The target is a bacterial methylated-DNA--[protein]-cysteine S-methyltransferase.

Target sequence: MLLTVSTLPSPVGPLALACDAEGRLRGVSFGEGLAKVMRREYPDVALVDGETPEAMRVRLDAYFAGDQAALGCIPWSLDGAVAADGFQARVWRGLADIPAGLTISYGEMARRAGEPGAAQAAGVALNRNPIAVVLPCHRVVGADGAMVGFGGGLERKTWLLRHEGALLL

Starting minibinder sequence: QYSFEAFFLSLDDEDLEAILPDEVEDDPGFLEFFRQNKAALARRFLRENPGKDDDFDAFVRFLQRLWEEFQAAQ

In silico complex, binder last:
């Protein structure tokens, strides 16, 4: 599979993006590490430098400018990923069902993914999310609202939640 | 079906790298220490965090403290 890698500036720093030939997002990272994640999930992947597709850039820019609905319009895929048929992919796919402005607990995510009582495993899966921001792992928080364990750093998680209205102060 | 001990024993280097600071990727000593001691570390977690075997925040804090202790011991 061939993925085009590009970088998009954002209020949370540069986003590294990996897009397939169908224009679907396969990866998002906060800076370095995108290639490692793409090779983890797609061992035969070929990565080439290129430009962010215009439709993708417009939608991400709109999201960061305050248009929450733009994020849900971004096409993504986990098809063919190493984890695609397992619990981790059920967690990742389930992220798309959490609306902007709301959060759920790690335990609730585990329950939605079919494994009640597996909050730690859900948390590990969220930290391995190949498509940060667009699959909104930042919307999963500790049971009392505690803010721990975010691969992009707590500052980015807090910013994204404030941006979405889930965290007012 | 799901058990904390089975989960903990299944953790690999990539799981730790996903949760801990980026510097852990460049510390093969810590990763080797963790791999060699998973059973003892799982028991230590349960002893230090009773009733928290499904609590991700407690799990992350345990790993962070373990990483800090390892760094300090070098």
């Amino acid at each position: 599979m061939l993925l085009t890698v590009s970088t998009l500036p954002s209020p949370v720093g540069p986003l590294a993006l990996a897009c397939d030939a169908e224009g679907r997002l396969r990866g998002v990272s906060f800076g370095e590490g995108l290639a490692k994640v793409m090779r983890r999930e797609y061992p035969d992947v070929a990565l080439v430098d290129g430009e962010t597709p215009e439709a993708m850039r417009v939608r991400l820019d709109a999201y960061f400018a305050g248009d929450q609905a733009a994020l849900g319009c971004i096409p993504w895929s986990l098809d063919g990923a190493v984890a695609a048929d397992g619990f981790q992919a059920r967690v990742w796919r389930g992220l798309a069902d959490i609306p902007a402005g709301l959060t759920i607990s790690y335990g609730e995510m585990a329950r939605r993914a079919g494994e009640p009582g597996a909050a730690q495993a859900a948390g590990v899966a969220l930290n391995r999310n190949p498509i940060a921001v667009v699959l909104p792992c930042h919307r999963v928080v500790g049971a009392d609202g505690a803010m721990v364990g975010f691969g992009g750093g707590l500052e980015r998680k807090t910013w994204l939640l404030r941006h979405e209205g889930a965290l007012l102060l | 079906q799901y058990s904390f001990e089975a989960f903990f024993l299944s953790l690999d280097d990539e799981d730790l790298e996903a949760i801990l600071p980026d510097e852990v990727e460049d510390d093969p000593g810590f990763l080797e220490f963790f791999r060699q001691n998973k059973a003892a570390l799982a028991r230590r977690f349960l002893r230090e965090n009773p009733g928290k075997d499904d609590d991700f925040d407690a799990f992350v804090r345990f790993l962070q403290r373990l990483w800090e202790e390892f760094q300090a011991a070098q």

All structures and effects on binding described here are computed estimates, and none has been tested by experiment.

What happens when the binder takes tryptophan in place of Tyr2 and valine in place of Leu11? Tyr2, in the N-terminal loop, rests against target Gly117 and Ala118, while Leu11, in the loop after helix 1, grazes target Val124. The variant scores below the starting design, which remains the current lead. The model cannot place it reliably, so there are no new contacts to read. The larger ring may fit poorly against that target loop, but either mutation could be responsible.

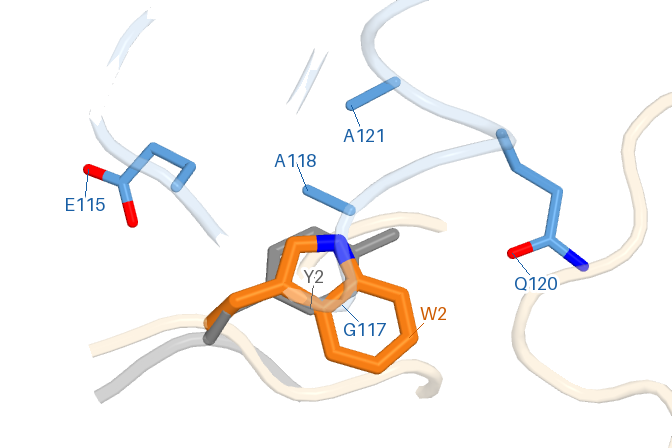
Tryptophan in place of Tyr2 near target Gly117 and Ala118, with the old side chain gray, the new one orange and target residues blue. The close-ups each come from a single predicted structure, whose polar contacts are dashed; the discussion ignores those that don't recur across predictions.

How does the binder fare with arginine in place of Gln1 and glutamate in place of Asp15? Gln1 brushes target Glu115. Asp15, in helix 2, contacts target Val124 and forms a salt bridge with Arg128. The pair is predicted to be neutral and is not kept. Arg1 finds no lasting partner. Glu15 retains the aspartate's contacts and adds a hydrogen bond to target Gln88, but binder Asp12 loses its own bridge to Arg128, so gain and loss may cancel.

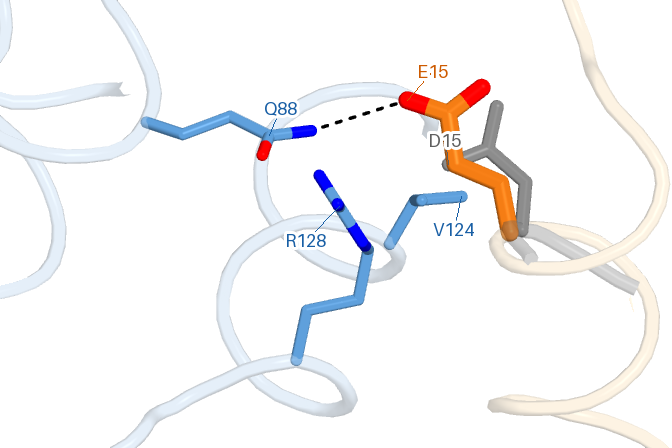
Glutamate in place of Asp15, with target Gln88, Val124 and Arg128.

What comes of aspartate in place of Glu14, histidine in place of Asp57, leucine in place of Phe59 and arginine in place of Gln71? Glu14, in helix 2, lies against target Arg40 and pairs with Arg128. In helix 5, Asp57 touches target Val148 and sits near the like-charged Asp144, Phe59 meets target Gln120, and Gln71 has no steady partner.

This design ranks higher and becomes the current lead. Asp14 now forms its salt bridge with Arg40, His57 and Leu59 keep the Val148 and Gln120 contacts, and Arg71 stays unengaged. Binder Ile19 and Phe56 both gain target Val124, while Asp53 loses a backbone hydrogen bond to Gln120 and Val60 leaves target Gly149. Relief of the repulsion at position 57 is a plausible benefit, though no mutation is tested alone.

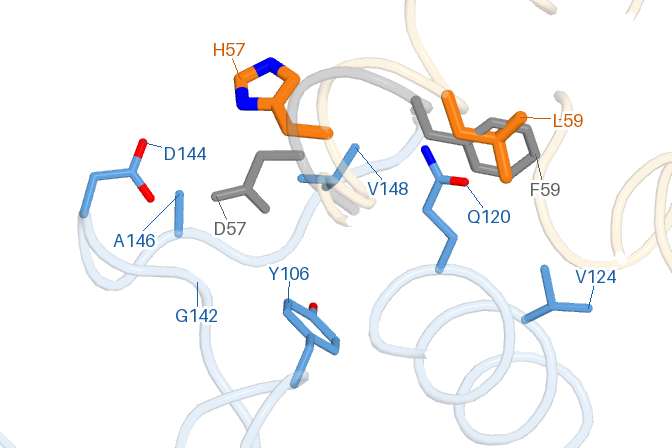
Histidine in place of Asp57 and leucine in place of Phe59, with target Gln120, Asp144 and Val148.

What about isoleucine in place of Phe4, glutamate in place of both Asp15 and Asp53, and isoleucine in place of Asp54? Phe4, in helix 1, leans on target Gln120, and Asp15 engages target Val124 and Arg128. In the loop before helix 5, Asp53 and Asp54 skim Gln120, the latter also target Gly117 and Ala119. The variant strongly underperforms in silico and is dropped. No dependable complex emerges. Since Glu15 was tolerated earlier, suspicion falls more on the lost aromatic ring or the altered loop.

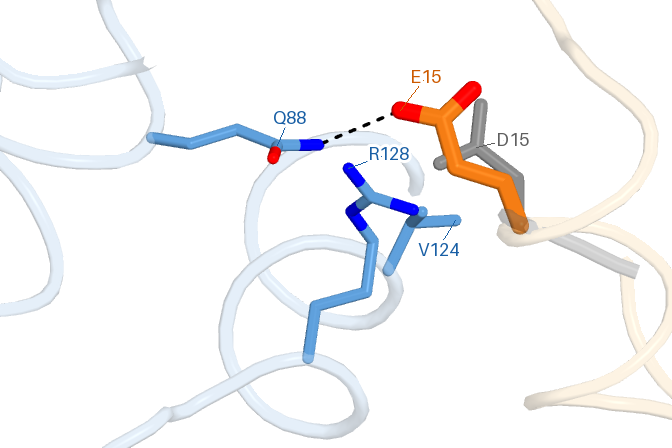
Glutamate in place of Asp15, shown beside target Gln88, Val124 and Arg128.

Asp12, in the loop before helix 2, forms a salt bridge with target Arg128. What does isoleucine in place of Asp12 do? By the model, this binder is much less likely to bind, and the current lead stands. Ile12 makes no stable contact, and binder Ile19 loses target Asn127. A hydrocarbon side chain cannot pair with arginine, so the missing charge probably matters, perhaps also for positioning helix 2.

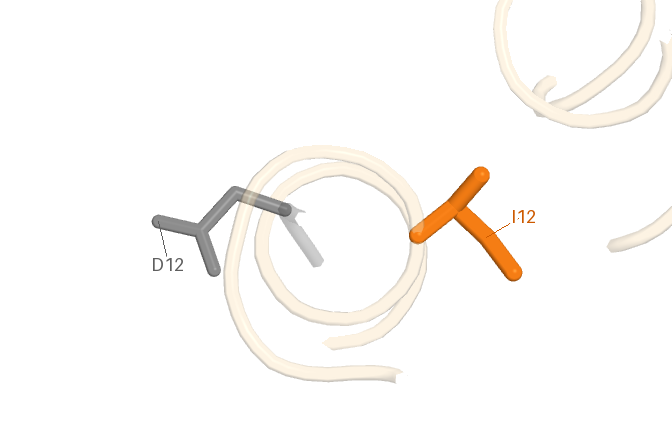
Isoleucine in place of Asp12, with the old binder laid onto the new pose and no target residue close enough to draw.

How does helix 5 respond to phenylalanine in place of Arg61 and leucine in place of Gln64? Arg61 has no consistent contact, and Gln64 only just reaches target Gly149. The variant outperforms the current lead in silico and replaces it. Neither new side chain holds a steady contact, but binder Asp54 now sits against target Gly117 and hydrogen-bonds to the backbone of Ala119. The effect may be indirect, through the seating of helix 5 and the loop before it.

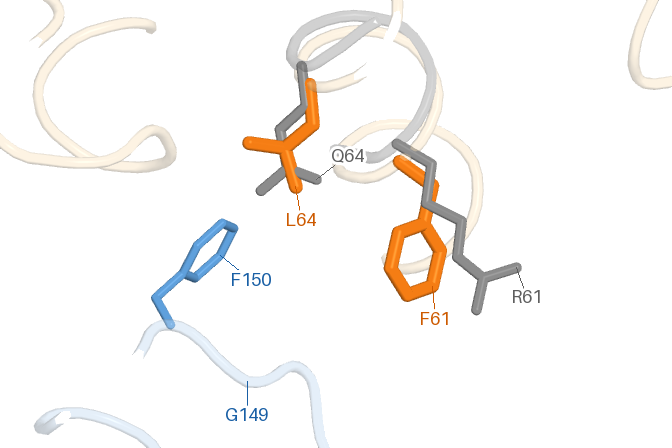
Phenylalanine in place of Arg61 and leucine in place of Gln64, with target Gly149 and Phe150.

What follows from alanine in place of both Ile19 and Leu59, serine in place of Pro21 and asparagine in place of Asp53? Ile19, in helix 2, nestles against target Val124 and Asn127, while the loop residue Pro21 has no regular partner. Leu59 contacts target Gln120, which Asp53 only grazes. The design scores far below the current lead and is discarded. Its placement is too uncertain to interpret, though the alanines remove nonpolar bulk that probably supported the interface.

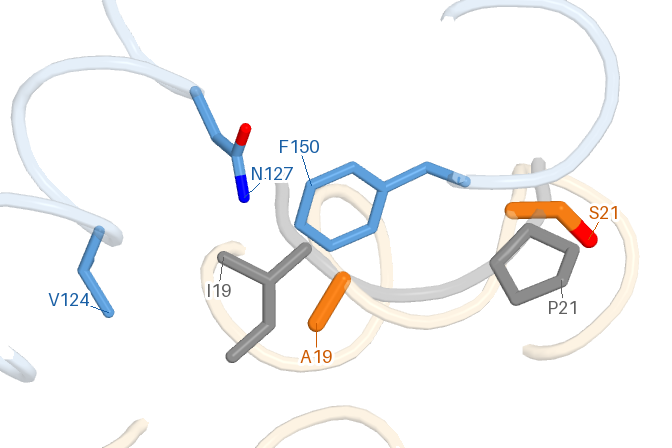
Alanine in place of Ile19 and serine in place of Pro21, with target Val124, Asn127 and Phe150.

What is the effect of alanine in place of Tyr2 and aspartate in place of His57? Tyr2 covers target Gly117 and Ala118, and His57 now spans target Ala146, Met147 and Val148. The combination is predicted to be strongly deleterious and is not adopted. Ala2 loses hold of the target, and Asp57 keeps only Val148. Both mutations give up a ring's surface, and the aspartate may revive the repulsion with target Asp144, but their shares cannot be separated.

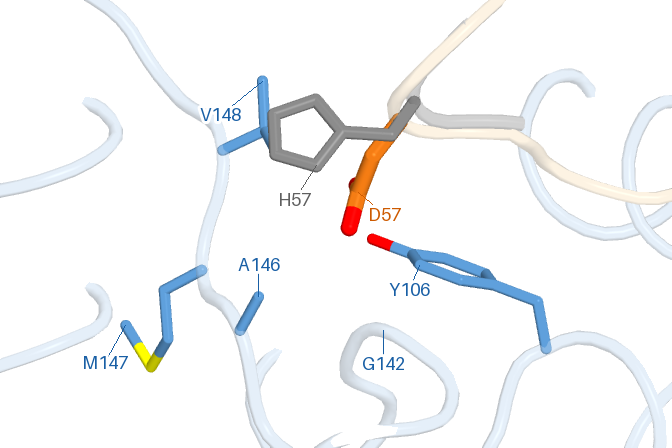
Aspartate in place of His57, with target Tyr106, Ala146, Met147 and Val148.

Where does a binder land with valine in place of Leu11, tyrosine in place of Phe45, arginine in place of Lys52 and glutamine in place of Asp54? Leu11 and the helix 4 residue Phe45 lightly touch target Val124 and Gln120, respectively. The backbone of Lys52 hydrogen-bonds to Gln120, and Asp54 engages target Gly117 and Ala119.

It ranks about level with the current lead, which is retained. Tyr45 gains a hydrogen bond to Gln120, and Arg52 preserves the backbone bond. Gln54 keeps Gly117 but loses the bond to Ala119, and Val11 disengages. One hydrogen bond may simply offset the other. The tolerance of Val11 here also hints that Trp2 caused the loss in the first trial.

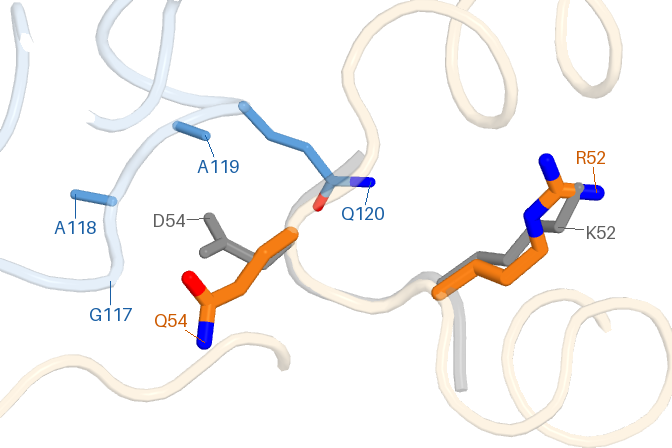
Glutamine in place of Asp54 and arginine in place of Lys52, with target Gly117, Ala119 and Gln120.

Ala6, in helix 1, has no steady contact with the target. What does serine in place of Ala6 bring? The mutation is predicted to be beneficial and is carried into the current lead. Ser6 makes no steady contact either, so the interface does not explain the gain.

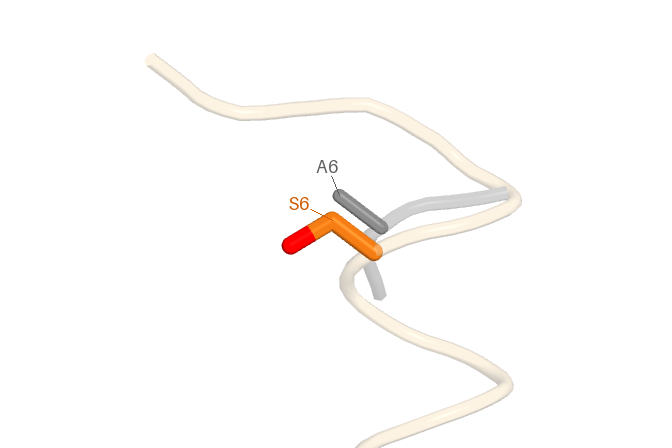
Serine in place of Ala6, with no target residue near enough to be drawn.

What about methionine in place of Phe45, whose ring sits at the fringe of target Gln120? This variant ranks lower and is set aside. Met45 touches Gln120 just as lightly, and binder Asp54 adds some packing against target Ala119, so the contacts do not account for the decline. Since tyrosine was tolerated, an aromatic ring here may help support the binder's own fold.

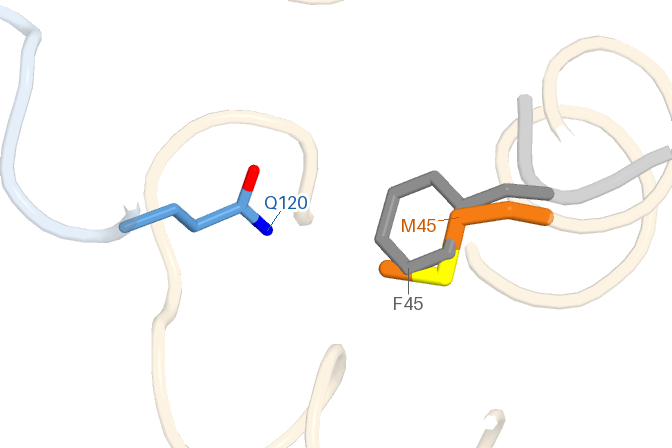
Methionine in place of Phe45, beside target Gln120.

How does the design take serine in place of Leu11, threonine in place of Phe45 and tryptophan in place of both Asp15 and His57? Leu11 and Phe45 brush target Val124 and Gln120. Asp15 contacts Val124 and bridges to target Arg128, while His57 fits against target Tyr106 and residues 146 to 148. The model finds this binder far less likely to bind, and it is not kept. No trustworthy arrangement is predicted. Trp15 cannot form the salt bridge and either tryptophan could crowd the interface, but the cause is unresolved.

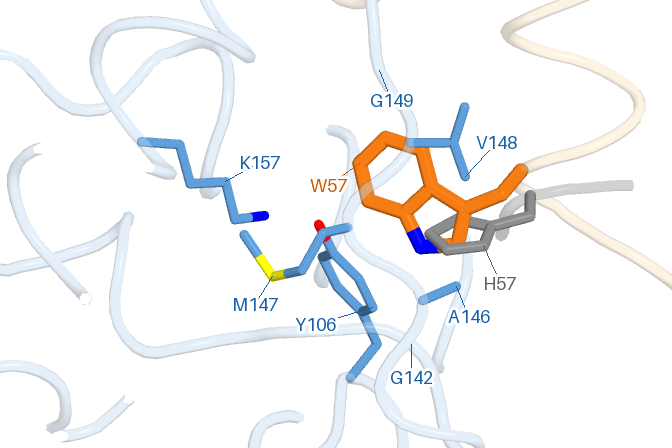
Tryptophan in place of His57, with target Tyr106, Ala146, Met147 and Val148.

What results from leucine in place of Phe4, methionine in place of Leu11, asparagine in place of Asp14 and valine in place of Ala18? Phe4 rests on target Gln120, Leu11 skims Val124, and Asp14 pairs with Arg40. Ala18, in helix 2, lies against target Asn127 and Arg128.

The variant ranks much lower, leaving the current lead unchanged. Leu4 hardly reaches Gln120, Met11 has no stable partner, and Asn14 touches Arg40 without a salt bridge. Val18 keeps the alanine's contacts, and binder Tyr2 gains target Ala121. The lost charge and weaker packing at position 4 are the likeliest costs.

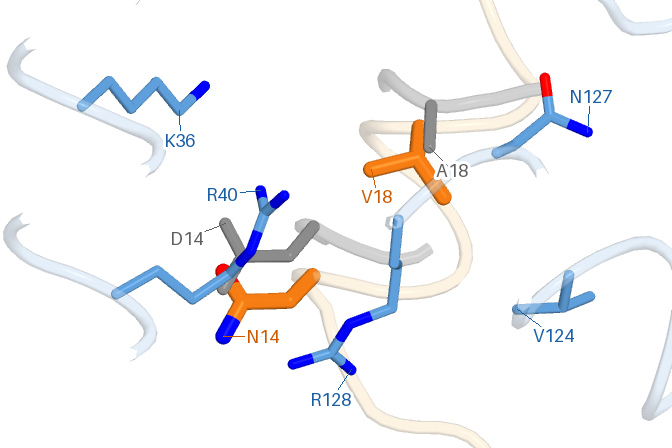
Valine in place of Ala18 and asparagine in place of Asp14, with target Arg40, Asn127 and Arg128.

In helix 5, Val60 now sits against target Val148, which Phe61 touches faintly. What happens with tryptophan in place of Val60 and glutamine in place of Phe61? The pair scores well below the current lead and is dropped. Trp60 keeps Val148 and binder Phe56 gains it, while Gln61 loses touch. In helix 2, Asp14 parts from target Arg40 and Ile19 from target Asn127. The bulky tryptophan may tilt the binder enough to loosen those contacts.

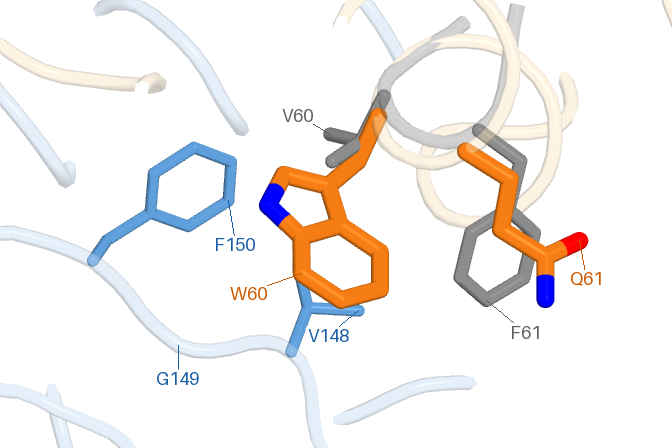
Tryptophan in place of Val60 and glutamine in place of Phe61, with target Val148, Gly149 and Phe150.

How does leucine in place of Ile19 compare, given that the isoleucine contacts target Val124 and Asn127? It underperforms in silico by a wide margin and is not retained. Leu19 keeps Asn127 but loses Val124, and a new salt bridge from binder Asp14 to target Lys36 does not compensate. The two side chains are isomers, so shape is the likely issue: isoleucine branches nearer the backbone, which may suit Val124.

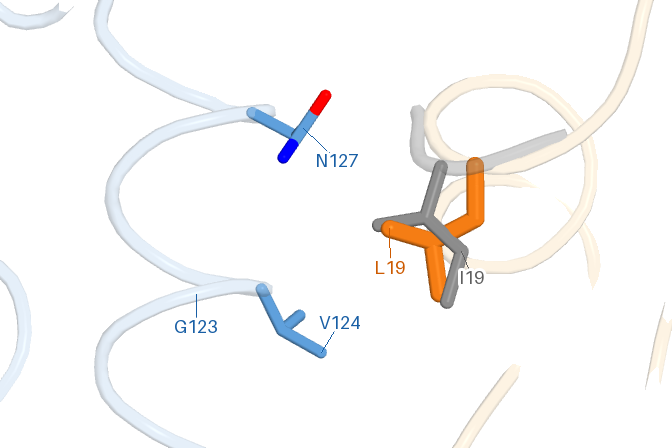
Leucine in place of Ile19, with target Gly123, Val124 and Asn127.

What comes of isoleucine in place of Tyr2, aspartate in place of Leu11, glutamate in place of Asp15 and leucine in place of Glu17? Tyr2 lies over target Gly117 and Ala118, Leu11 grazes Val124, and Asp15 engages Val124 and Arg128. Glu17, in helix 2, forms a salt bridge with target Lys36. The set is predicted to be highly deleterious, and the current lead stays. The model settles on no reliable complex. Losing the tyrosine ring, losing the charge opposite Lys36 and adding a charge near Val124 could each contribute.

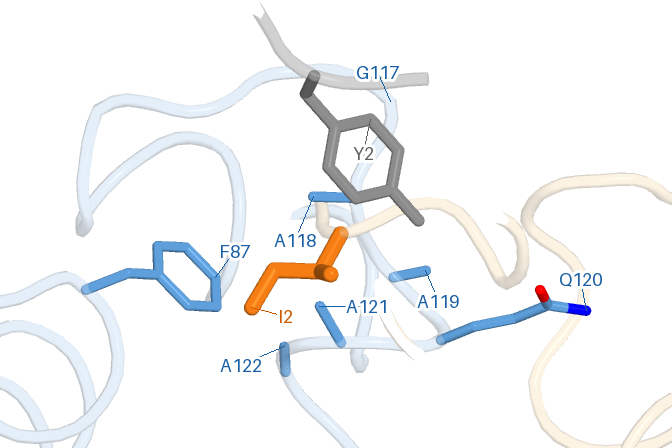
Isoleucine in place of Tyr2, with the variant laid onto the earlier design's pose near target Gly117, Ala118 and Gln120.

The best design overall carries Ser6, Asp14, His57, Leu59, Phe61, Leu64 and Arg71. It ranks far higher than the starting design, and its interface is predicted with confidence.

Final sequence: QYSFESFFLSLDDDDLEAILPDEVEDDPGFLEFFRQNKAALARRFLRENPGKDDDFHALVFFLLRLWEEFRAAQ

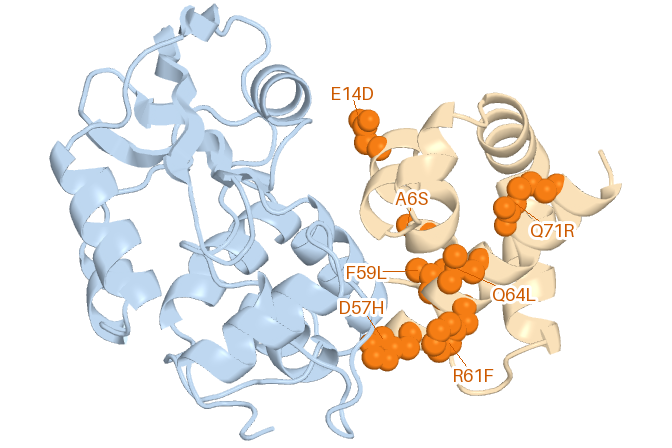
The whole final complex, with the target pale blue, the binder pale orange and side chains that differ from the start as orange spheres.

Against this target, the predictions favor nonpolar packing along the helix bearing Gln120, Val124 and Asn127. The binder supplies it with aromatic Phe4, Phe7 and Phe56, along with Ala18, Leu59 and specifically isoleucine at position 19. Binder Tyr2 covers target Gly117 and Ala118, while the backbone at binder positions 52 and 55 hydrogen-bonds to Gln120.

They also favor acidic side chains at binder positions 12 and 15 for target Arg128, at 14 for Arg40 and at 17 for Lys36, with the clearest evidence at 12. By the target loop that holds Asp144 and Val148, the preferred design has histidine at binder position 57 and a compact valine at 60.

The predictions argue against removing those acids, reshaping Ile19 or giving up the ring at position 45. More tentatively, since these mutations came in groups, they disfavor an acid at 57, loss of the rings at 2 and 4, and tryptophan at 2, 15, 57 or 60.